Target: DUF1876 domain-containing protein from Amycolatopsis: MTQQTRNWQFDVTMDHEPRRTRAQIVLRAPEGYEFSGVGLAHRSGPARVSGYLALGRAMSDLTEELLEAAMIELEVEADRVWSS

Starting nanobody, numbered sequentially like the target: EVQLVESGGGLVQPGGSLRLSCAASGFTLSKYALAWFRQAPGKEREGVSGIDGLLGSTYYADSVKGRFTISSDNAKNTVYLQMNSLRPEDTAVYYCARGMPGTEDLLDPDYYAYWGKGTLVTVSS

Modelled complex:
């Protein structure tokens, strides 16, 4: 049996509110799990800049959610090992 | 799931003290910015105090400097606001909020995507 590549999907939404740009990223695992991040940036100067900042902040938030999920799984596995 | 639960509000006389708590779950405090905002009836929500969890720096609105102190306890995943020398104009619903660190203004509500439900503080004789 060979291991197969499993695809993950990003869904990115950009909303331009009156005072701020809001980015939301939803990451979907092939198993159906979802992770998300939200980023905000003030609308001053070029619209491209606030878009990049909002997206960057959404990516940072999503990254922390993924790392938190991984830390939880490692703690569960470590507890199982130490209990036996 | 990100959750922020404020507590510690109540009725207090002018000159008194209260300590607000914001219990956070679903994330690590040191990776984010946390701030207290307040909203009095008929007024816009205003920033009170913030802490950049990554850098450890703290910020205060001019109206509360010297009277309020923000702090955090990473072991309890909780942010506190110690409010001393309270005045009637401090009466408001106080909200805890989470945003990304390194934003231009930690007291600007436009940088906060996650909010608690608030706790009422009433300062009255």
């Amino acid at each position: 049996m060979t291991q197969q590549t499993r695809n993950w999907q990003f869904d990115v939404t950009m909303d331009h509110e009156p005072r701020r740009t809001r980015a939301q990223i939803v990451l979907r695992a092939p198993e159906g799990y979802e992770f998300s991040g939200v980023g905000l940036a003030h609308r001053s100067g070029p619209a491209r800049v606030s878009g990049y900042l909002a997206l960057g902040r959404a990516m940072s938030d999503l990254t922390e959610e993924l790392l938190e999920a991984a830390m939880i799984e490692l703690e569960v596995e470590a507890d199982r090992v130490w209990s036996s | 799931e990100v959750q922020l639960v404020e507590s510690g509000g109540g009725l207090v006389q002018p000159g008194g003290s209260l300590r607000l708590s914001c219990a956070a779950s679903g994330f690590t405090l040191s990776k984010y910015a946390l701030a207290w905002f307040r909203q009095a009836p008929g007024k816009e929500r205003e920033g009170v105090s913030g802490i950049d969890g990554l850098l450890g720096s703290t910020y205060y609105a001019d109206s509360v400097k010297g009277r309020f102190t923000i702090s955090s306890d990473n072991a309890k995943n909780t942010v506190y606001l110690q409010m001393n020398s309270l005045r009637p104009e401090d009466t408001a619903v106080y909200y805890c909020a989470r945003g990304m660190p390194g934003t231009e203004d930690l007291l600007d509500p436009d940088y906060y995507a996650y909010w608690g439900k608030g706790t009422l503080v009433t300062v009255s004789s």

All structures here are computed, and the outcomes come from scoring their interfaces, not from measurement.

## Step 1: K31Q + A113M

Binder K31, in CDR1, rests against target E64, while A113, in CDR3, contacts target strand residues V38 and L40. The pair is predicted to impair binding severely and is dropped. No reliable pose emerges, so lost charge cannot be separated from added bulk.

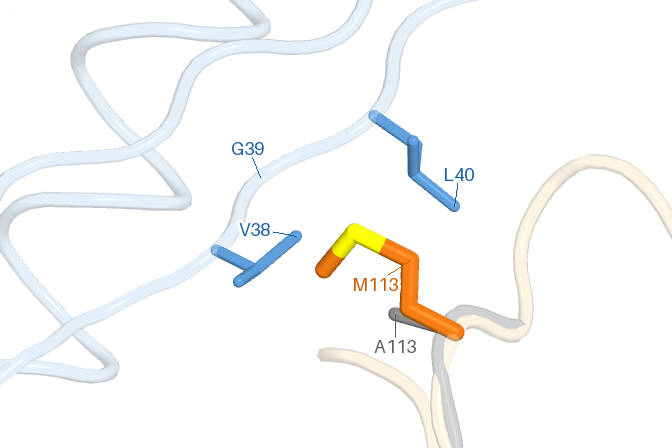
A113M laid onto the earlier pose near target V38, G39 and L40, with old side chains gray, new ones orange and target residues blue. Throughout, dashed lines are the polar contacts of just the one model drawn; the discussion ignores those that don't recur across predictions.

## Step 2: T28I + K31R + Y32R + Y111L

In CDR1, T28 hydrogen-bonds to target E68, K31 touches E64, and Y32 hydrogen-bonds to D61 while contacting D61 and E64. Y111, in CDR3, meets target H42. The variant is superior by the score and becomes the baseline.

I28 lies against target E68 and M71, with a backbone hydrogen bond to E68. R31 forms a salt bridge with E64, R32 with D61 and E68, and L111 covers target L40, A41 and H42. Arginines plausibly suit this acidic helix, though no edit is isolated.

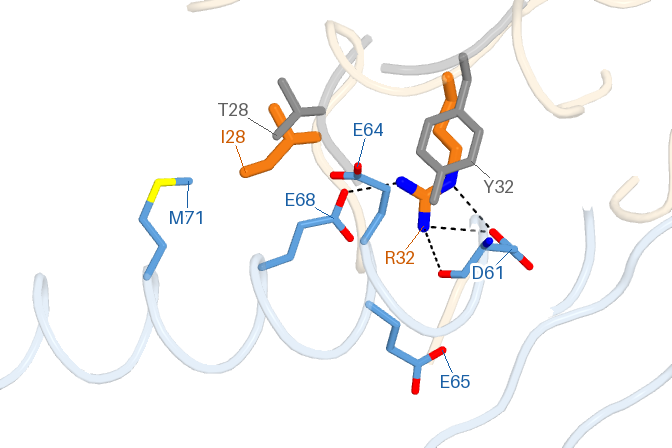
Y32R and T28I with target D61, E64, E65, E68 and M71.

## Step 3: D110S

D110, in CDR3, makes a salt bridge with target R19 and a backbone hydrogen bond to R20. Serine is predicted to impair binding, so D110 stays. The backbone bond survives but the salt bridge goes, as does binder E104's hydrogen bond to target H42. The negative charge probably matters here.

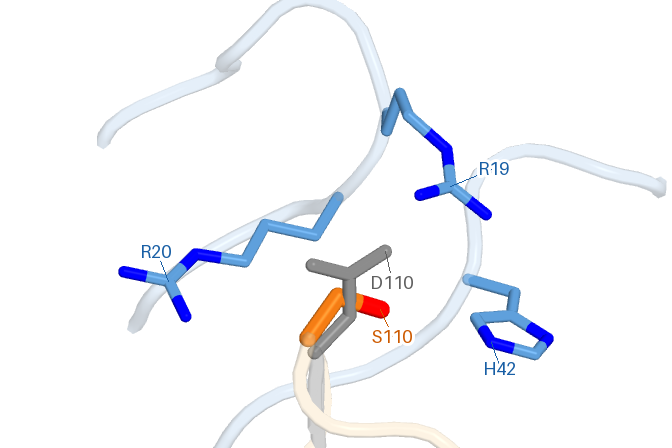
D110S with target R19, R20 and H42.

## Step 4: D108A

D108, in CDR3, touches and hydrogen-bonds to target H42. Alanine is predicted to improve binding and joins the baseline. A108 only grazes H42, and binder E104 now bonds to that histidine's backbone. Removing a carboxylate may let the loop settle better or reduce the cost of shedding water.

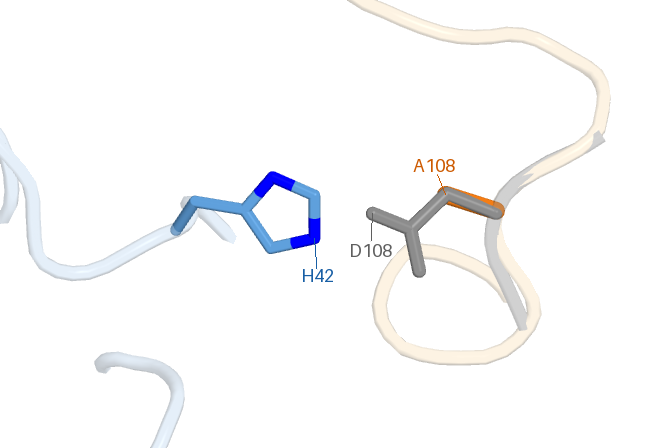
D108A with target H42.

## Step 5: M100Y + D110M

M100, in CDR3, lies against target S60 and D61, and D110 pairs with target R19. By the score this variant is far inferior, leaving the baseline unchanged. Y100 contacts R57 instead, while M110 touches R19 and H42 without a salt bridge. That loss echoes step 3, but tyrosine may contribute, and some CDR1 contacts also disappear.

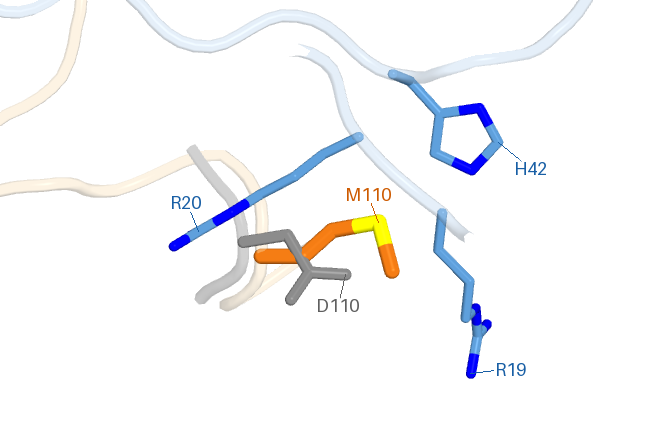
D110M with target R19, R20 and H42.

## Step 6: R31P

Binder R31 leans on target E64 and forms a salt bridge with it. Proline is predicted to impair binding and is not kept. It still touches E64, so the missing charge is a likely cause, perhaps alongside a stiffer backbone.

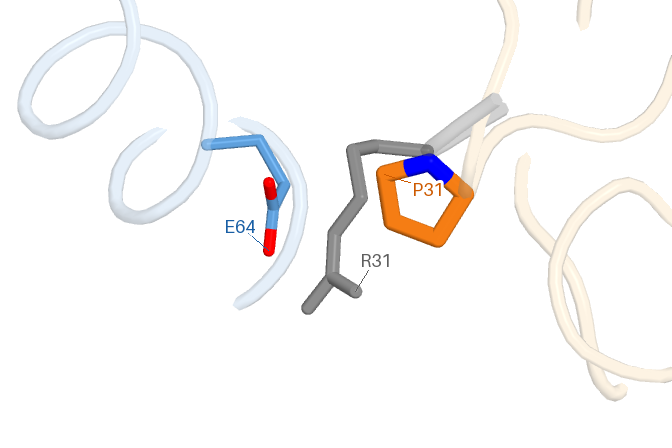
R31P with target E64.

## Step 7: R32Y + M100F + E104D + L111Y

Binder R32 pairs with target D61, M100 contacts S60 and D61, and L111 covers L40 through H42. E104 makes a salt bridge with target R57 and bonds to the H42 backbone. The combination is far inferior by the score and is discarded. Without a dependable pose, the restored tyrosines, the phenylalanine and the shorter acid all remain suspects.

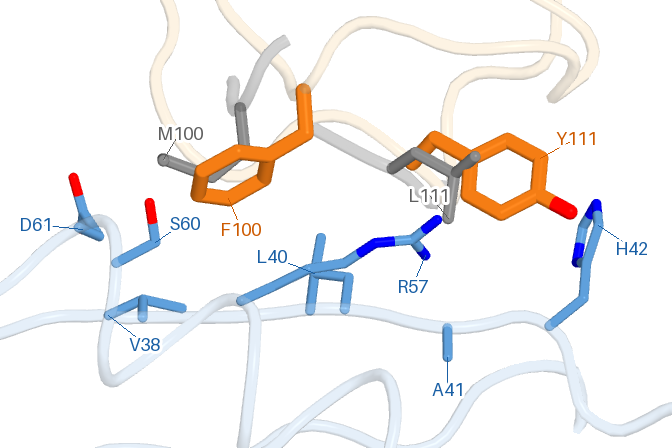
L111Y and M100F with target V38, L40, A41, H42, R57, S60 and D61.

## Step 8: I28R + R98H

Binder I28 contacts target E68 and M71, while R98, in CDR3, forms a salt bridge with target D61. These edits are predicted to impair binding greatly, and the baseline stands. R28 merely brushes E68 and H98 has no stable contact. Losing hydrophobic packing, the salt bridge or both could explain the drop.

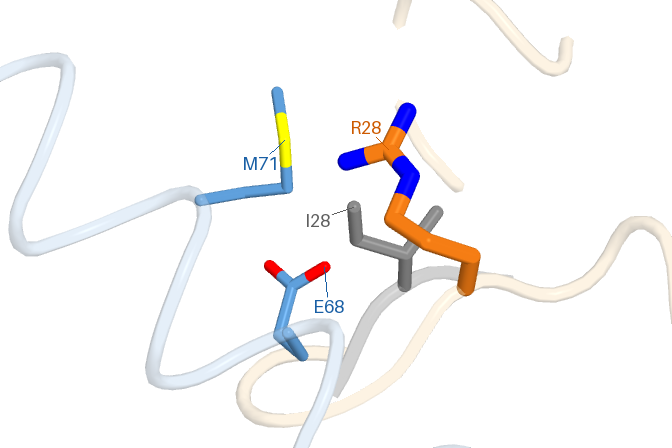
I28R with target E68 and M71.

## Step 9: L54I + M100N

L54, in CDR2, has no lasting target contact, and M100 sits against target S60 and D61. The score rates the variant superior, and both edits enter the baseline.

I54 remains out of contact. N100 touches target R57 and hydrogen-bonds to the backbone of V38 and L40. A small amide can satisfy exposed backbone groups on a strand, making N100 the likelier contributor, although it is not tested alone.

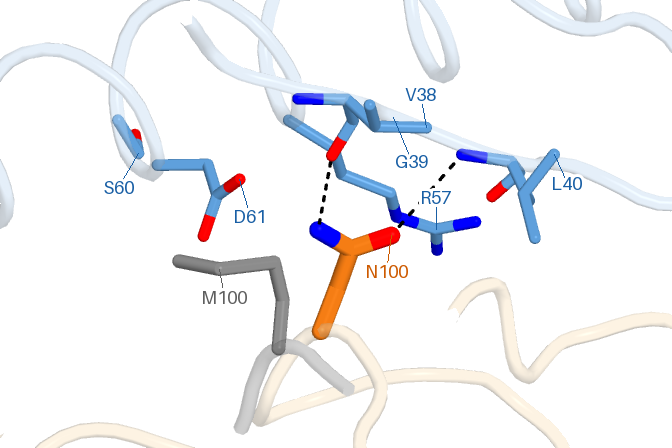
M100N with target V38, G39, L40, R57, S60 and D61.

## Step 10: E104I + L111R

Binder E104 engages target R57 and the H42 backbone, and L111 lies across L40, A41 and H42. The pair is predicted to impair binding sharply and is set aside. I104 makes no consistent contact, R111 lands near the like-charged R57, and binder N100 loses its strand bonds. Attraction to R57 has probably given way to repulsion.

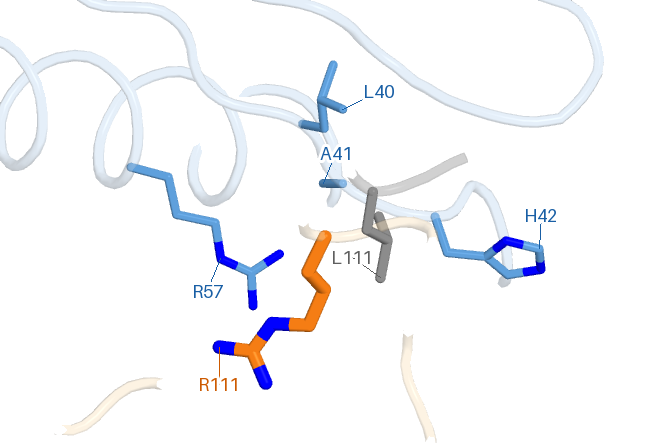
L111R with target L40, A41, H42 and R57.

## Step 11: R31K + N100D + E104D + L111Y

Binder R31 pairs with target E64, N100 bonds to the V38 and L40 backbone, E104 pairs with R57, and L111 covers L40 through H42. The result is far inferior by the score, and nothing carries forward. The pose is too uncertain to interpret. Aspartate lacks asparagine's side-chain hydrogen-bond donor, but E104D and L111Y also appear in step 7.

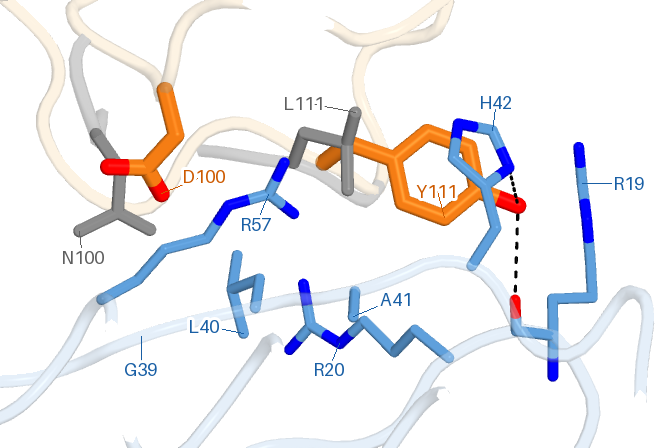
N100D and L111Y with target R19, R20, G39, L40, A41, H42 and R57.

## Step 12: L111D + Y112F

Binder L111 contacts target L40, A41 and H42, whereas Y112 only skims R20 and L40. Together the edits are predicted to impair binding heavily, so neither stays. No credible pose is found. Placing a charge against a largely nonpolar patch seems the likelier problem.

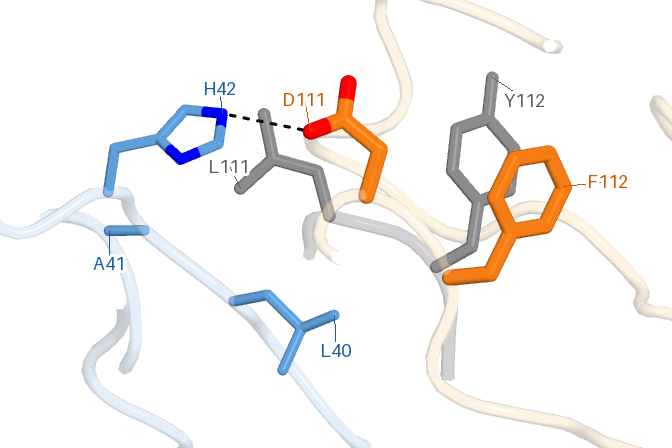
L111D and Y112F with target L40, A41 and H42.

## Step 13: F27I + R98E

F27, in CDR1, lightly touches target E68, and R98 pairs with target D61. The baseline holds, as this variant is far inferior by the score. I27 remains peripheral, E98 has no stable contact, and binder I28 loses its hold on E68. As in step 8, the salt bridge from position 98 is gone, again with a second edit clouding the cause.

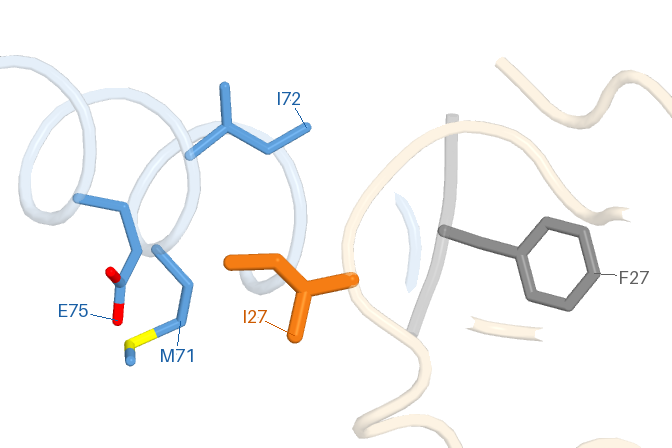
F27I, with the old binder laid onto the new pose, near target M71, I72 and E75.

## Step 14: R31L

Binder R31 offers target E64 both contact and opposite charge. Leucine is predicted to impair binding, and arginine is retained. Like proline, L31 keeps the contact without the salt bridge, supporting a role for charge.

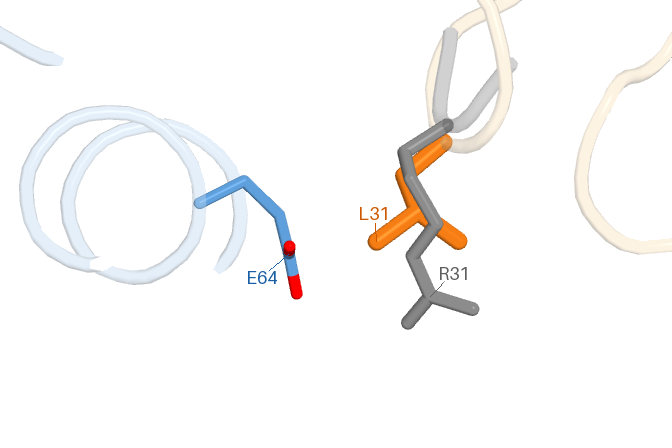
R31L with target E64.

## Step 15: R31Y + A113L

Binder R31 pairs with target E64, and A113 touches target V38. The score ranks this variant far inferior, and it is dropped. Both new residues still contact the same partners, but the salt bridge is absent. Leucine may crowd the strand, though the contacts do not explain the size of the decline.

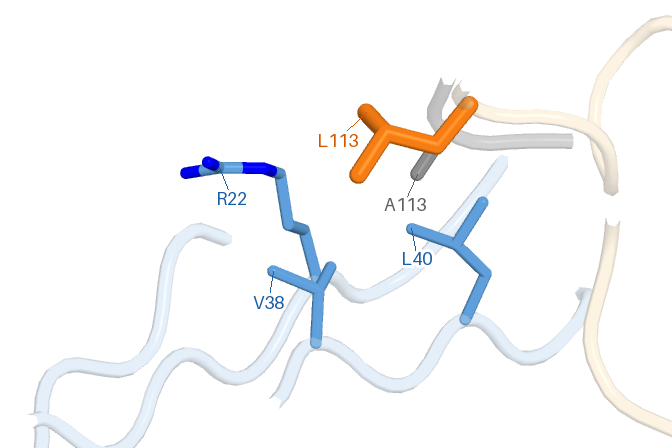
A113L with target R22, V38 and L40.

## Step 16: R31H + Y112L + A113M + Y114R

Binder R31 pairs with target E64 and A113 meets V38. Y112 brushes target R20 and L40, and Y114 brushes V38 and D61. The set is predicted to impair binding and is not adopted.

H31 hydrogen-bonds to E64, M113 reaches V38 and L40, and L112 and R114 stay marginal. Binder I28 loses contact with target M71. A hydrogen bond may be a weak substitute for the salt bridge, but the other edits could contribute.

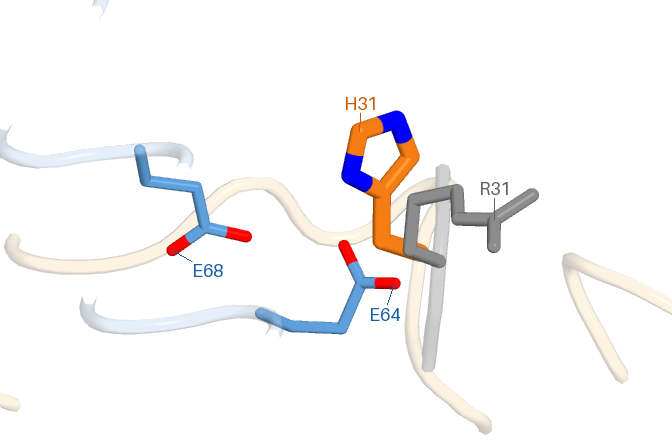
R31H with target E64 and E68.

## Step 17: I28D + R31K + N100K + T103D

Binder I28 contacts target E68 and M71, R31 pairs with E64, and N100 bonds to the V38 and L40 backbone. N100 and T103 both touch target R57. This combination is far inferior by the score and is abandoned. The model gives no trustworthy pose. D28 near E68 and K100 near R57 could each bring repulsion.

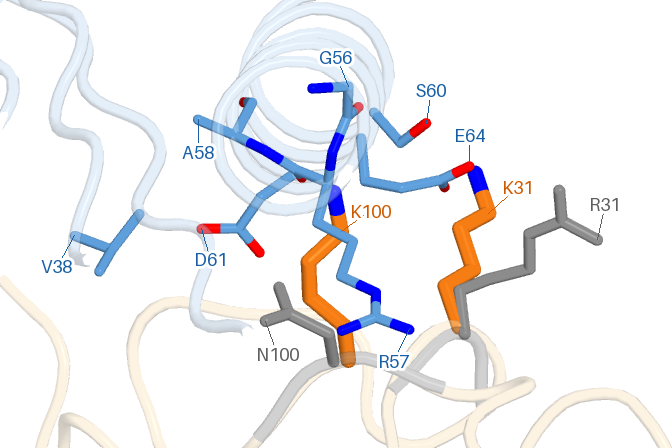
N100K and R31K laid onto the earlier pose near target V38, G56, R57, A58, S60, D61 and E64.

## Step 18: N100Y + A108K + D110Y + A113L

Binder N100 bonds to the target strand, A108 grazes target H42, D110 pairs with R19, and A113 touches V38. The edits are predicted to impair binding drastically, so the baseline remains. With the pose unresolved, added bulk and lost polar partners are only possible explanations.

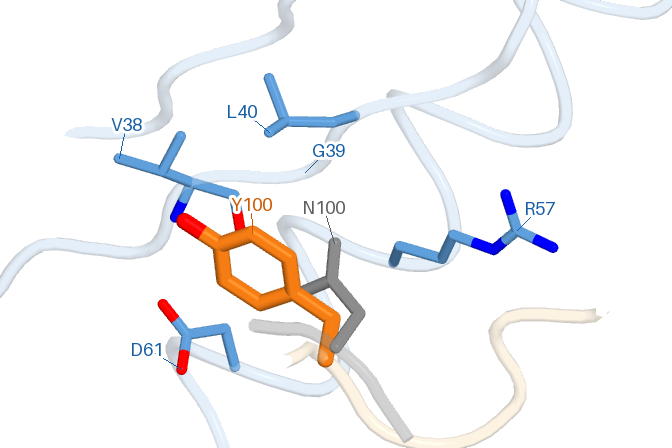
N100Y with target V38, G39, L40, R57 and D61.

## Step 19: G102P

G102, in CDR3, has only glancing contact with target R57. Proline is far inferior by the score, and glycine stays. P102 makes no stable contact, and its neighbors shift: N100 loses its bond to target L40, T103 leaves R57, and E104 loses the H42 backbone. Glycine probably permits a loop shape that proline cannot adopt.

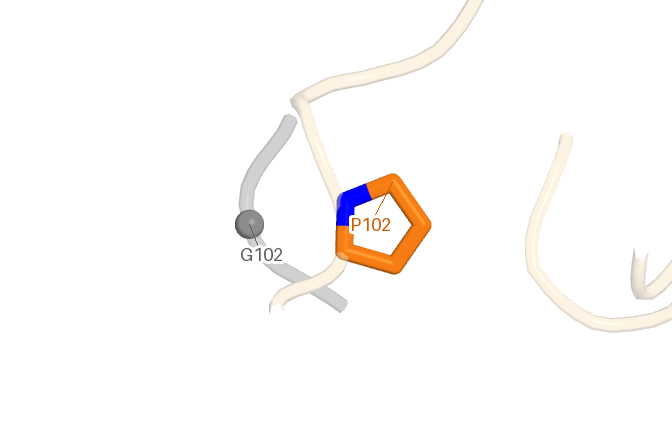
G102P, with no target residue close enough to be drawn.

## What the predictions favor

The best design is the step 9 baseline, carrying T28I + K31R + Y32R + L54I + M100N + D108A + Y111L. It is far superior to the start by the score, with a confidently predicted interface.

Final sequence: EVQLVESGGGLVQPGGSLRLSCAASGFILSRRALAWFRQAPGKEREGVSGIDGILGSTYYADSVKGRFTISSDNAKNTVYLQMNSLRPEDTAVYYCARGNPGTEDLLAPDLYAYWGKGTLVTVSS

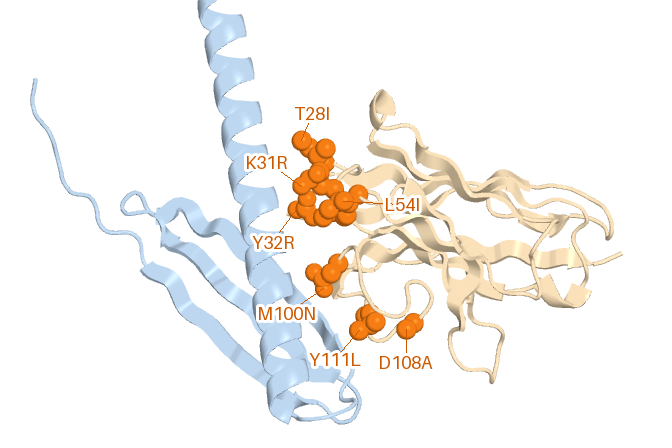
The final complex, with the target pale blue, the binder pale orange and side chains that differ from the start as orange spheres.

Against the target's acidic helix face of D61, E64 and E68, the predictions favor arginines at binder positions 31, 32 and 98, with isoleucine at 28 reaching M71. Along the target strand, they favor an amide at 100 for the V38 and L40 backbone, leucine at 111 over L40 through H42, and alanine at 113 beside V38. Target R57 and R19 are matched by acidic residues at binder 104 and 110.

Single edits give the clearest support, favoring R31, G102, A108 and D110; the other preferences rest on combined edits. The predictions argue against removing salt bridges, placing like charges together, putting charge at 111, adding bulk at 100 or 113, and stiffening CDR3 with proline at 102.